An antibody Fv against an acidic face of a DUF1987 protein

The surface covered by this antibody was a helix rich in glutamate and aspartate, together with neighboring loops and strands that offered aromatic and aliphatic side chains. It belongs to a DUF1987 domain-containing protein from Marinoscillum sp., and the sequence used may be one domain of that protein. Every structure and effect described here was computed, and none was measured.

Target sequence: MVDFQIEATLNSPLIRLESDAGRILIQGRSTPESSIGIYFPVIEKVKKLFANVPRIDVTISLLYFNTSSSKCLFDLFKELKRLERRGAELSVHWYYEHDDEDMLETGEDYADILDLPFHFHPLIQMDNDSTPIAC

Starting design: VH: DVQLQESGPSLVKPSQTLSLTCSVTGDSVTSGRWSWIRKFPGNRLEYMGYVNPYGITYYNPSLKSRISITRDTSKNQYYLDLNSVTTEDTATYYCANTRNGYWGQGTLVTVSA VL: DIVLTQSPATLSVTPGNSVSLSCRASQSVEFRLHWYQQKSHESPRLLIKFISKSESGIPSRFSGSGSGTDFTLSINSVETEDFGMYFCQQRQTRPSTFGGGTKLEIK

Modelled complex:
């Protein structure tokens, strides 16, 4: 089921690719010293594993990411746009803490630049005492 | 210690282009949305538009093709051009990063013959 | 455009009394409703973000509440330095919009 996974660290996200389910998950924090070192292999795997996947659901749930990660995420979304143009049905689910305008604005900017179908989900976890922390 | 400072003419004639500069210190014009906002006589605030980290702009539809926002990353400045002004464009113009609460002190621009 | 209607337009108060300022949105702005203070000859000062989150350095007598379309800025025990204009802003839907303001003045 899981074709490719990078485990989360304090400075880098969990990344999971499930091509038979059409799912991509990026979750946690992204402040690595080498964003290219993490994201370039992911982008190459997406090109190969999702080439013929008819529906792709992408979940982005990042508490924080730095400028170099932002550039790498942009490259990932460019590849997803290429897959959409070839016929894939794409949905991007962008999670953000409800008071994190910087995170929300970044997702909106990606959606506008690339004309991608983003769905924005505020995280509101006050009812069960859980904190929306991704490691 | 982010500071924003508007500069430009205080008087512009009708039909001319209003051109303003915002100088930013303490942060980069590539690190967020940098906006122009104006306050009319009578205290009405209008959000004019922004430039984002990628250099892509958003403009209030009320201003349509009259507005242009640009930036110069080497000078850490961004600019407002408002074409074909009328007396209704008389306002105090602010550069701002409203998400972080950073505002310039504002510059009054009067459009008068 | 989302219209923000602030009421009252002018609020006269004796220092030491408490006041509430209303901001109503024409459609839901979820959590993205913010409050500013603007004194004469000054730029706007951000007081409250996201309905109720006070900015650093803002006196505790300022608080925000509400949800969806109905929002309130409360000032407990108004001080002479609090007189001026108060604006709400929404950032839920572009273009971002501001309310018409409430002038807080000495009674």
């Amino acid at each position: 089921m899981v074709d490719f996974q990078i485990e989360a660290t304090l400075n880098s996200p969990l990344i999971r690719l499930e091509s038979d389910a059409g799912r991509i998950l990026i979750q946690g924090r992204s402040t690595p010293e080498s964003s290219i070192g993490i994201y370039f292999p992911v982008i190459e795997k997406v090109k190969k594993l999702f080439a013929n996947v008819p529906r792709i659901d992408v979940t982005i749930s990042l508490l924080y990411f730095n400028t170099s990660s932002s550039k790498c995420l942009f490259d990932l979304f460019k590849e997803l746009k290429r897959l959409e143009r070839r016929g894939a049905e794409l949905s991007v689910h962008w999670y953000y803490e409800h008071d994190d305008e910087d995170m929300l604005e970044t997702g909106e900017d990606y959606a506008d630049i690339l004309d991608l179908p983003f769905h924005f989900h505020p995280l509101i976890q006050m009812d069960n005492d859980s904190t929306p922390i991704a490691c | 210690d982010v500071q924003l400072q508007e500069s430009g003419p205080s008087l512009v004639k009708p039909s001319q282009t209003l051109s303003l500069t915002c100088s930013v210190t303490g942060d980069s014009v590539t690190s967020g949305r940098w906006s122009w906002i104006r306050k009319f006589p009578g205290n009405r605030l209008e959000y004019m538009g922004y430039v984002n980290p990628y250099g892509i702009t958003y403009y209030n539809p009320s201003l349509k093709s009259r507005i242009s926002i640009t930036r110069d990353t080497s000078k850490n400045q961004y600019y407002l051009d408002l074409n074909s002004v009328t007396t209704e464009d008389t306002a105090t113009y602010y550069c701002a990063n409203t998400r972080n609460g950073y505002w310039g002190q504002g510059t009054l621009v009067t459009v008068s013959a | 455009d989302i219209v923000l209607t602030q009421s009252p337009a002018t609020l006269s108060v004796t220092p030491g009394n408490s006041v509430s300022l209303s901001c109503r949105a024409s459609q839901s702005v979820e959590f993205r409703l913010h409050w500013y203070q603007q004194k004469s000859h000054e730029s706007p000062r951000l007081l409250i973000k996201f309905i109720s989150k006070s900015e650093s350095g803002i006196p505790s007598r300022f608080s925000g509440s509400g949800s969806g379309t109905d929002f309130t800025l409360s000032i407990n025990s108004v001080e002479t330095e609090d007189f001026g204009m108060y604006f709400c802003q929404q950032r839920q839907t572009r273009p971002s919009t501001f309310g018409g303001g409430t002038k807080l003045e000495i009674k």

Numbering runs sequentially along each chain and follows no antibody scheme. Binder residues carry the label VH or VL, and unlabeled residues belong to the target. The helical part of the site ran from Glu101 to Ile113, with Tyr96, His98, Asp99, Phe120, Pro122 and Ile124 alongside. Each step was made on the best design so far, called the reference, and compared with it.

Step 1. VH R99K was paired with VL F50W. VH Arg99, in CDR-H3, had packed against Glu101 and formed salt bridges with Asp102 and Glu105, while VL Phe50, in CDR-L2, lay against Asp99 and Glu101. The pair was predicted to impair binding and was dropped. Both new side chains kept the same partners, so the contacts did not explain the loss. Lysine's more compact charged group or tryptophan's bulk may have fitted less well.

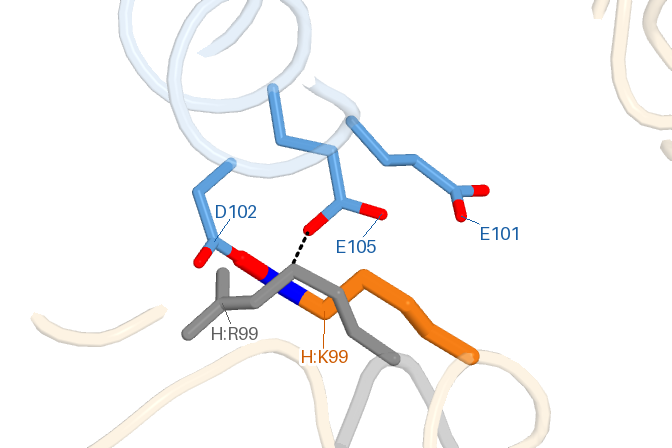
VH R99K beside Glu101, Asp102 and Glu105, with the old side chain gray, the new one orange and target residues blue. These views use one predicted model apiece and draw its polar contacts as dashes; the text counts only contacts that most of the models share.

Step 2. VL F31S replaced a CDR-L1 ring resting on His98 and Ile124, and VL E55L changed a CDR-L2 residue with no lasting target contact. Predicted binding was essentially unchanged, so the reference stayed. The serine only grazed His98, and the leucine made no steady contact. The ring's packing seemed dispensable, unless the two mutations offset each other.

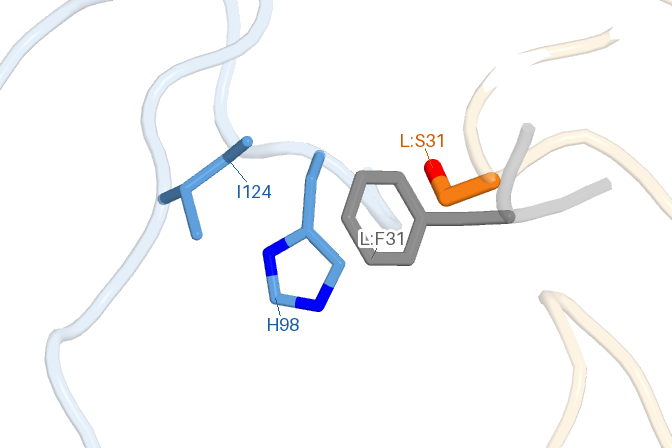
VL F31S with His98 and Ile124.

Step 3. VL K53N, on its own, removed the CDR-L2 lysine that formed a salt bridge with Asp99. This was computed to be unfavorable and was not kept. The variant had no reliable pose. Asparagine is shorter and neutral, so the lost attraction to Asp99 was a likely cause.

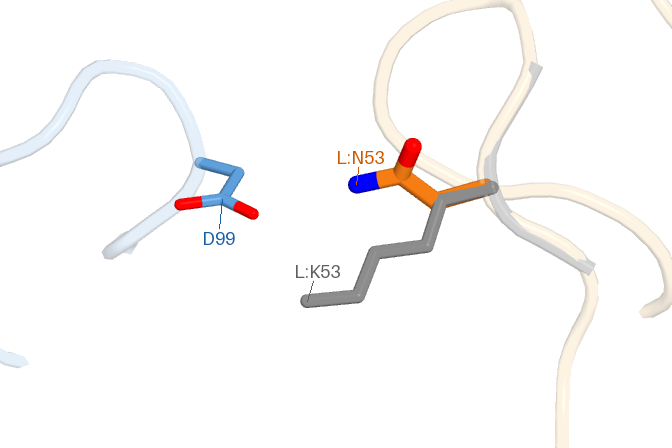
VL K53N near Asp99, with the variant overlaid on the reference pose.

Step 4. Two arginines changed together in VH R99F and VL R91Q. The first had engaged Glu101, Asp102 and Glu105, and the second, in CDR-L3, had paired with Glu101. The mutations were predicted to impair binding severely and were discarded. The Fv could not be placed with confidence, plausibly because a cluster of carboxylates had lost two counter-charges at once.

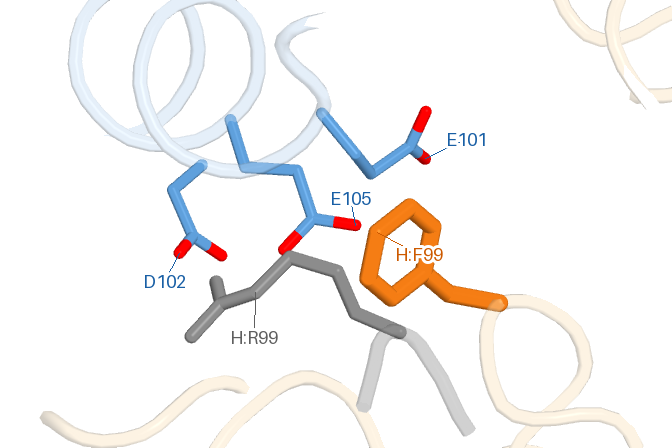
VH R99F with Glu101, Asp102 and Glu105.

Step 5. VH R33H came with VH N52K. In CDR-H1, VH Arg33 had formed salt bridges with Glu105, Glu108 and Asp109 and a hydrogen bond to the Glu105 backbone. In CDR-H2, VH Asn52 had hydrogen-bonded to Asp109. The combination was computed to be highly unfavorable and was set aside. No dependable pose emerged. Histidine lacks arginine's reach and is mostly neutral, and a lysine added nearby apparently could not compensate, or was itself a poor fit.

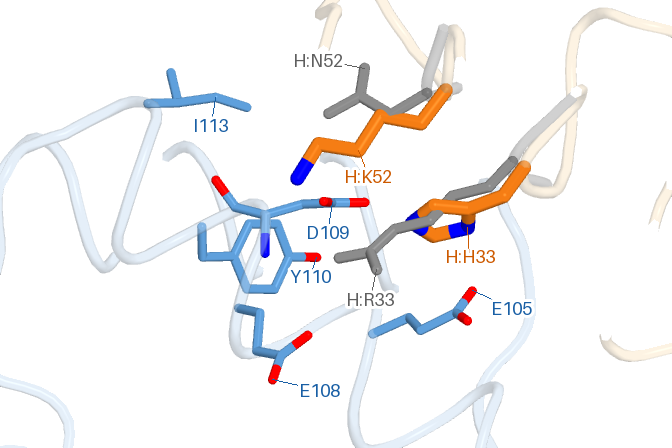
VH R33H and VH N52K overlaid on the reference pose, near Glu105, Glu108, Asp109, Tyr110 and Ile113.

Step 6. VL R32Q changed a CDR-L1 arginine that hydrogen-bonded to Tyr96 and leaned on Leu104. The mutation was predicted to improve binding, and the variant became the reference. Glutamine only brushed Tyr96, His98 and Leu104, so new contacts did not account for the gain. The arginine had formed no salt bridge, and a smaller, neutral polar group may have been easier to bury in this less charged spot.

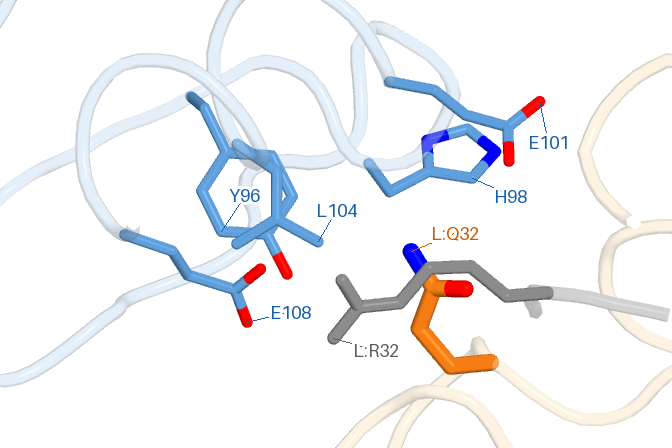
VL R32Q among Tyr96, His98, Glu101, Leu104 and Glu108.

Step 7. VH Y54M and VL F50M exchanged two rings for methionine. VH Tyr54, in CDR-H2, by now only skimmed Asp109, while VL Phe50 lay on Asp99 and Glu101. The computed effect was neutral, and neither was retained. VH Met54 had no steady partner, but VL Met50 packed against His98, Asp99 and Glu101. VL Gln32 also settled on Leu104, and VL Gln92 hydrogen-bonded to Tyr96. Flexible methionine seemed able to stand in for the VL ring.

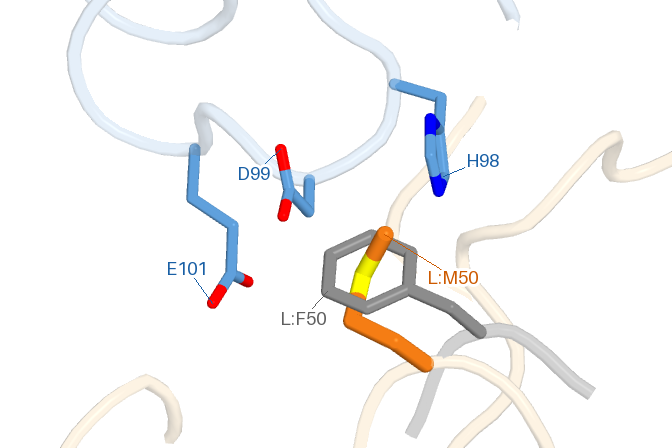
VL F50M with His98, Asp99 and Glu101.

Step 8. VL F31Y added a hydroxyl to the ring touching His98, Pro122 and Ile124, and VL R94P replaced the CDR-L3 arginine paired with Asp112. Together they were computed to be unfavorable, leaving the reference in place. The pose shifted, with VL Tyr31 resting only on Pro122 and VL Pro94 on Asp112. VH Tyr50 gained hydrogen bonds to Asp109 and Asp112, while VL Glu30 left Pro122 and VL Phe50 left Asp99. The new bonds apparently did not repay the lost salt bridge and packing.

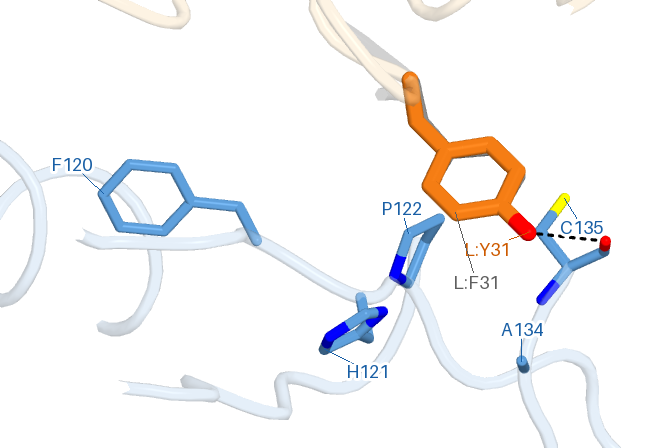
VL F31Y near Phe120, His121, Pro122, Ala134 and Cys135, with the reference overlaid on the variant's pose.

Step 9. VL E30F altered the CDR-L1 glutamate lying against Pro122, and VL F50Y altered the ring over Asp99 and Glu101. A large impairment of binding was predicted, and both were dropped. The Fv docked differently: VL Phe30 met Lys71 and Phe74, while VL Tyr50 hydrogen-bonded to Asp109 and packed on Asp112 and Ile113. These contacts belonged to another arrangement and said little about which mutation disturbed the original one.

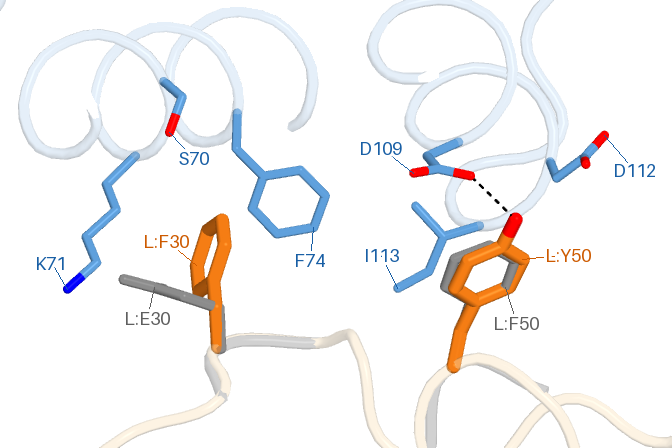
VL E30F and VL F50Y near Lys71, Phe74, Asp109, Asp112 and Ile113, with the reference overlaid on the variant's pose.

Step 10. VL E30I and VL F50L placed branched aliphatic groups at the same positions, whose reference residues touched Pro122 and the Asp99 and Glu101 pair, respectively. This proved strongly unfavorable in the computation and was not carried forward. The pose was too uncertain to read. A hydrophobe may be unwelcome at VL 30, or leucine may cover the loop less well than a ring or methionine.

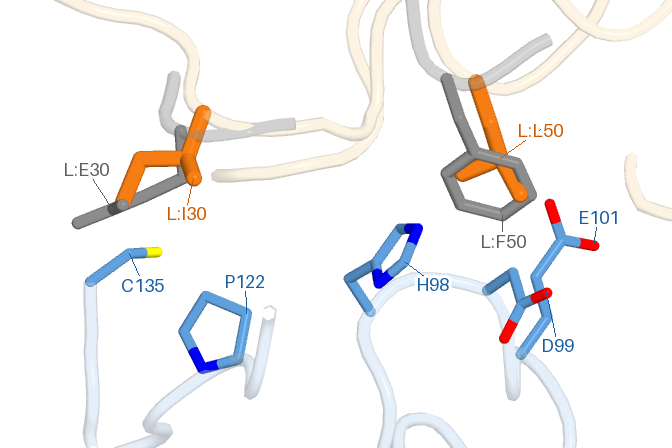
VL E30I and VL F50L with His98, Asp99, Glu101, Pro122 and Cys135.

Step 11. VH Y50K replaced a CDR-H2 tyrosine in light contact with Asp109 and Asp112, while VL R94N removed the arginine bridging to Asp112. The pair was predicted to impair binding greatly and was rejected. No trustworthy placement was found. Net charge was preserved, which suggested that the position of a charge mattered, although losing the tyrosine could also have disturbed the Fv itself.

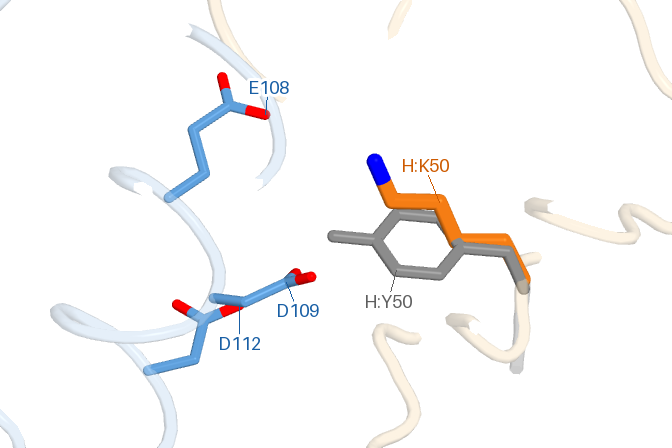
VH Y50K overlaid on the reference pose, near Glu108, Asp109 and Asp112.

Step 12. VL I51T was combined with VL E55L, both at CDR-L2 positions without steady target contact. The result was computed to be favorable, and both entered the reference. Neither new residue engaged the target. Elsewhere, VL Gln32 gained a hydrogen bond to the His98 backbone and joined VL Gln92 against Pro122, while VH Asn52 lost its packing on Asp109 and VL Phe31 its packing on His98. The effect was presumably indirect, through loop positioning or less negative charge near an acidic target.

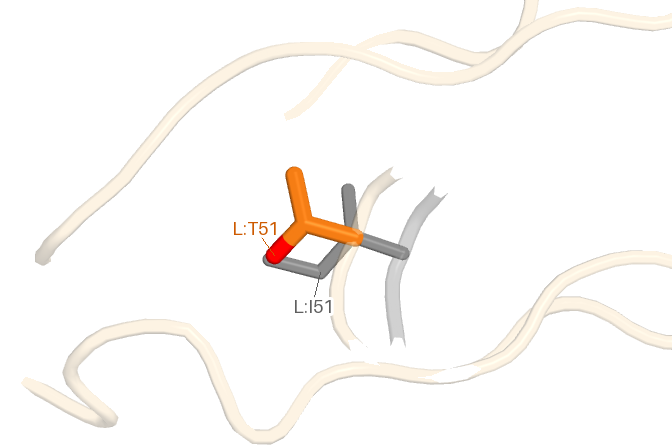
VL I51T, with no target residue close enough to be drawn.

Step 13. VH G32N changed a CDR-H1 glycine with no regular target partner, and VL F31A trimmed the ring then lying on Ile124 and Cys135. The two were predicted to improve binding and were carried forward. VL Ala31 still touched Ile124, while VH Asn32 made no steady contact. A methyl group seemed sufficient at this edge, but the contacts did not reveal which mutation helped.

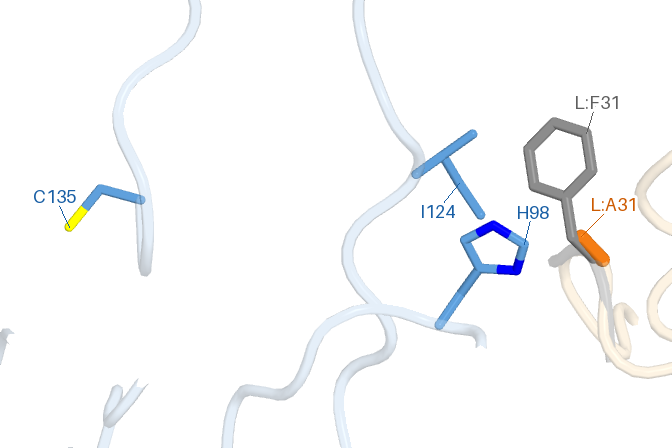
VL F31A with His98, Ile124 and Cys135.

Step 14. VH R99M and VL Q32L made two polar positions hydrophobic. VH Arg99 had been bridging Glu101, Asp102 and Glu105, and VL Gln32 had bonded to the His98 backbone and touched Pro122. The computed outcome was very unfavorable, so the reference stood. Methionine lay against the same acids without salt bridges, leucine packed only on Tyr96, and VH Arg33 lost its packing on Glu108. Covering charged and polar groups without pairing them was probably costly.

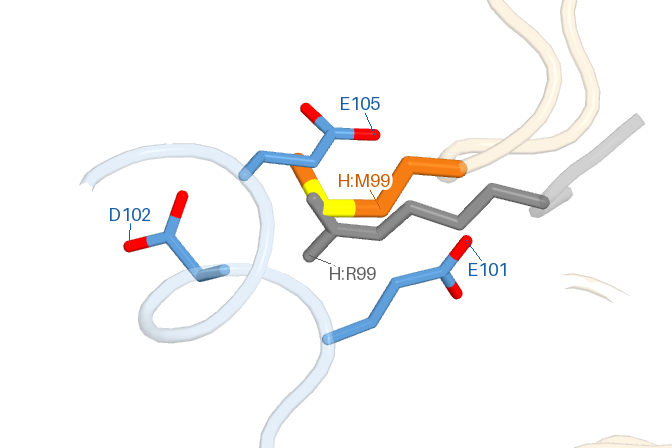
VH R99M with Glu101, Asp102 and Glu105.

Step 15. VH Y58V shortened a CDR-H2 residue that only just reached Asp112. Predicted binding held about level, and the tyrosine was retained. Valine made similarly faint contact. VL Arg91 switched its salt bridge from Glu101 to Glu108, and VL Arg94 let go of Glu108. The ring appeared to contribute little, and the arginines seemed to have some choice of partners.

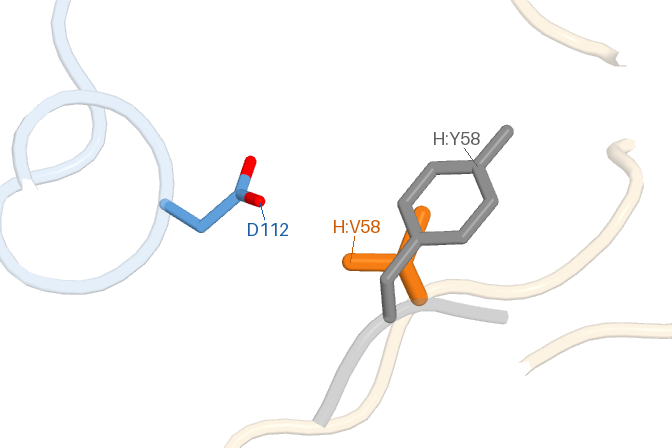
VH Y58V beside Asp112.

Step 16. VH N52P replaced the asparagine bonded to Asp109, and VL F50L replaced the ring spanning His98, Asp99 and Glu101. They were computed to be markedly unfavorable and were discarded. The model gave no credible pose. Proline cannot donate a hydrogen bond and may have distorted CDR-H2. Leucine at VL 50 also fell under suspicion, as in step 10, though it was never tested alone.

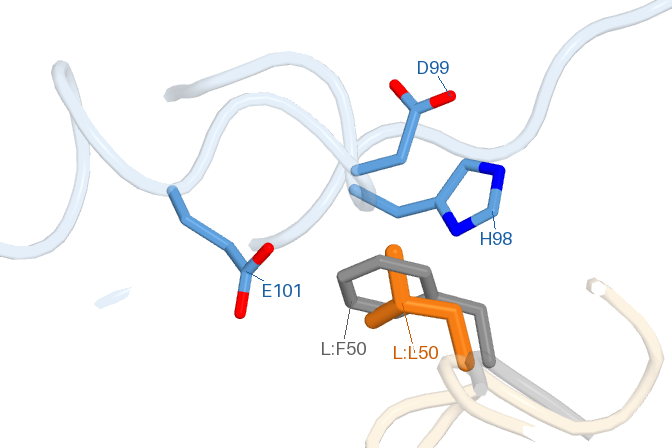
VL F50L overlaid on the reference pose, near His98, Asp99 and Glu101.

Step 17. VH P53N, in CDR-H2, and VL T51V, in CDR-L2, changed residues that had no consistent contact with the target. No appreciable change in binding was predicted, and neither was adopted. Both positions stayed out of contact, and VL Gln32 lost its packing on His98. The threonine hydroxyl at VL 51 therefore did not appear essential.

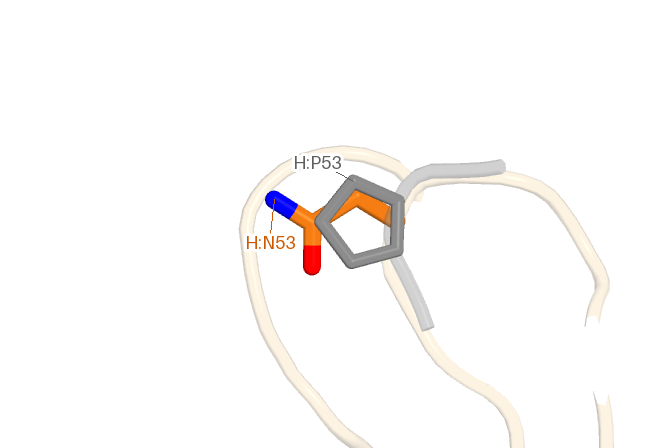
VH P53N, with no target residue close enough to be drawn.

The best design overall was the one from step 13, carrying VH G32N and VL F31A, R32Q, I51T and E55L. It had a confidently modeled interface and was predicted to bind far better than the starting Fv.

Final design: VH: DVQLQESGPSLVKPSQTLSLTCSVTGDSVTSNRWSWIRKFPGNRLEYMGYVNPYGITYYNPSLKSRISITRDTSKNQYYLDLNSVTTEDTATYYCANTRNGYWGQGTLVTVSA VL: DIVLTQSPATLSVTPGNSVSLSCRASQSVEAQLHWYQQKSHESPRLLIKFTSKSLSGIPSRFSGSGSGTDFTLSINSVETEDFGMYFCQQRQTRPSTFGGGTKLEIK

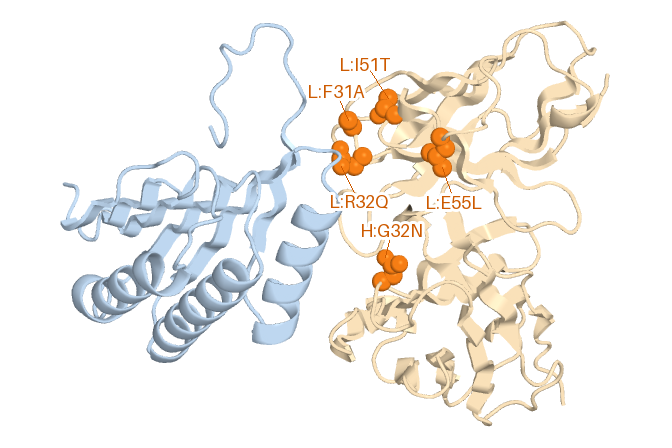
The final complex, with the target pale blue, the binder pale orange and side chains that differ from the start as orange spheres.

For this target, the predictions favor arginines placed along the acidic helix: VH Arg99 at Glu101, Asp102 and Glu105, VH Arg33 at Glu105, Glu108 and Asp109, VL Arg91 at Glu101, and VL Arg94 at Glu108 and Asp112. Every variant that replaced one of these was computed to be unfavorable, although each carried a second mutation. VL Lys49, in the framework, also paired with Glu101, while VH Asn52 bonded to Asp109 and VH Ile56 covered Ile113. Lysine was preferred to asparagine at VL 53, even though its bridge to Asp99 was not among the final contacts.

Beside the helix, the predictions favor neutral, modestly sized side chains: glutamines at VL 32 and VL 92 to reach the backbones of His98 and Phe120 and rest on Pro122, and a residue as small as alanine at VL 31. Over His98, Asp99 and Glu101, they favor phenylalanine at VL 50, with methionine apparently tolerated. They argue against stripping charge from the residues facing the helix or restoring arginine at VL 32. On the evidence of paired mutations only, they also discourage hydrophobes at VL 30, leucine at VL 32, proline or lysine at VH 52, and leucine, tyrosine or tryptophan at VL 50.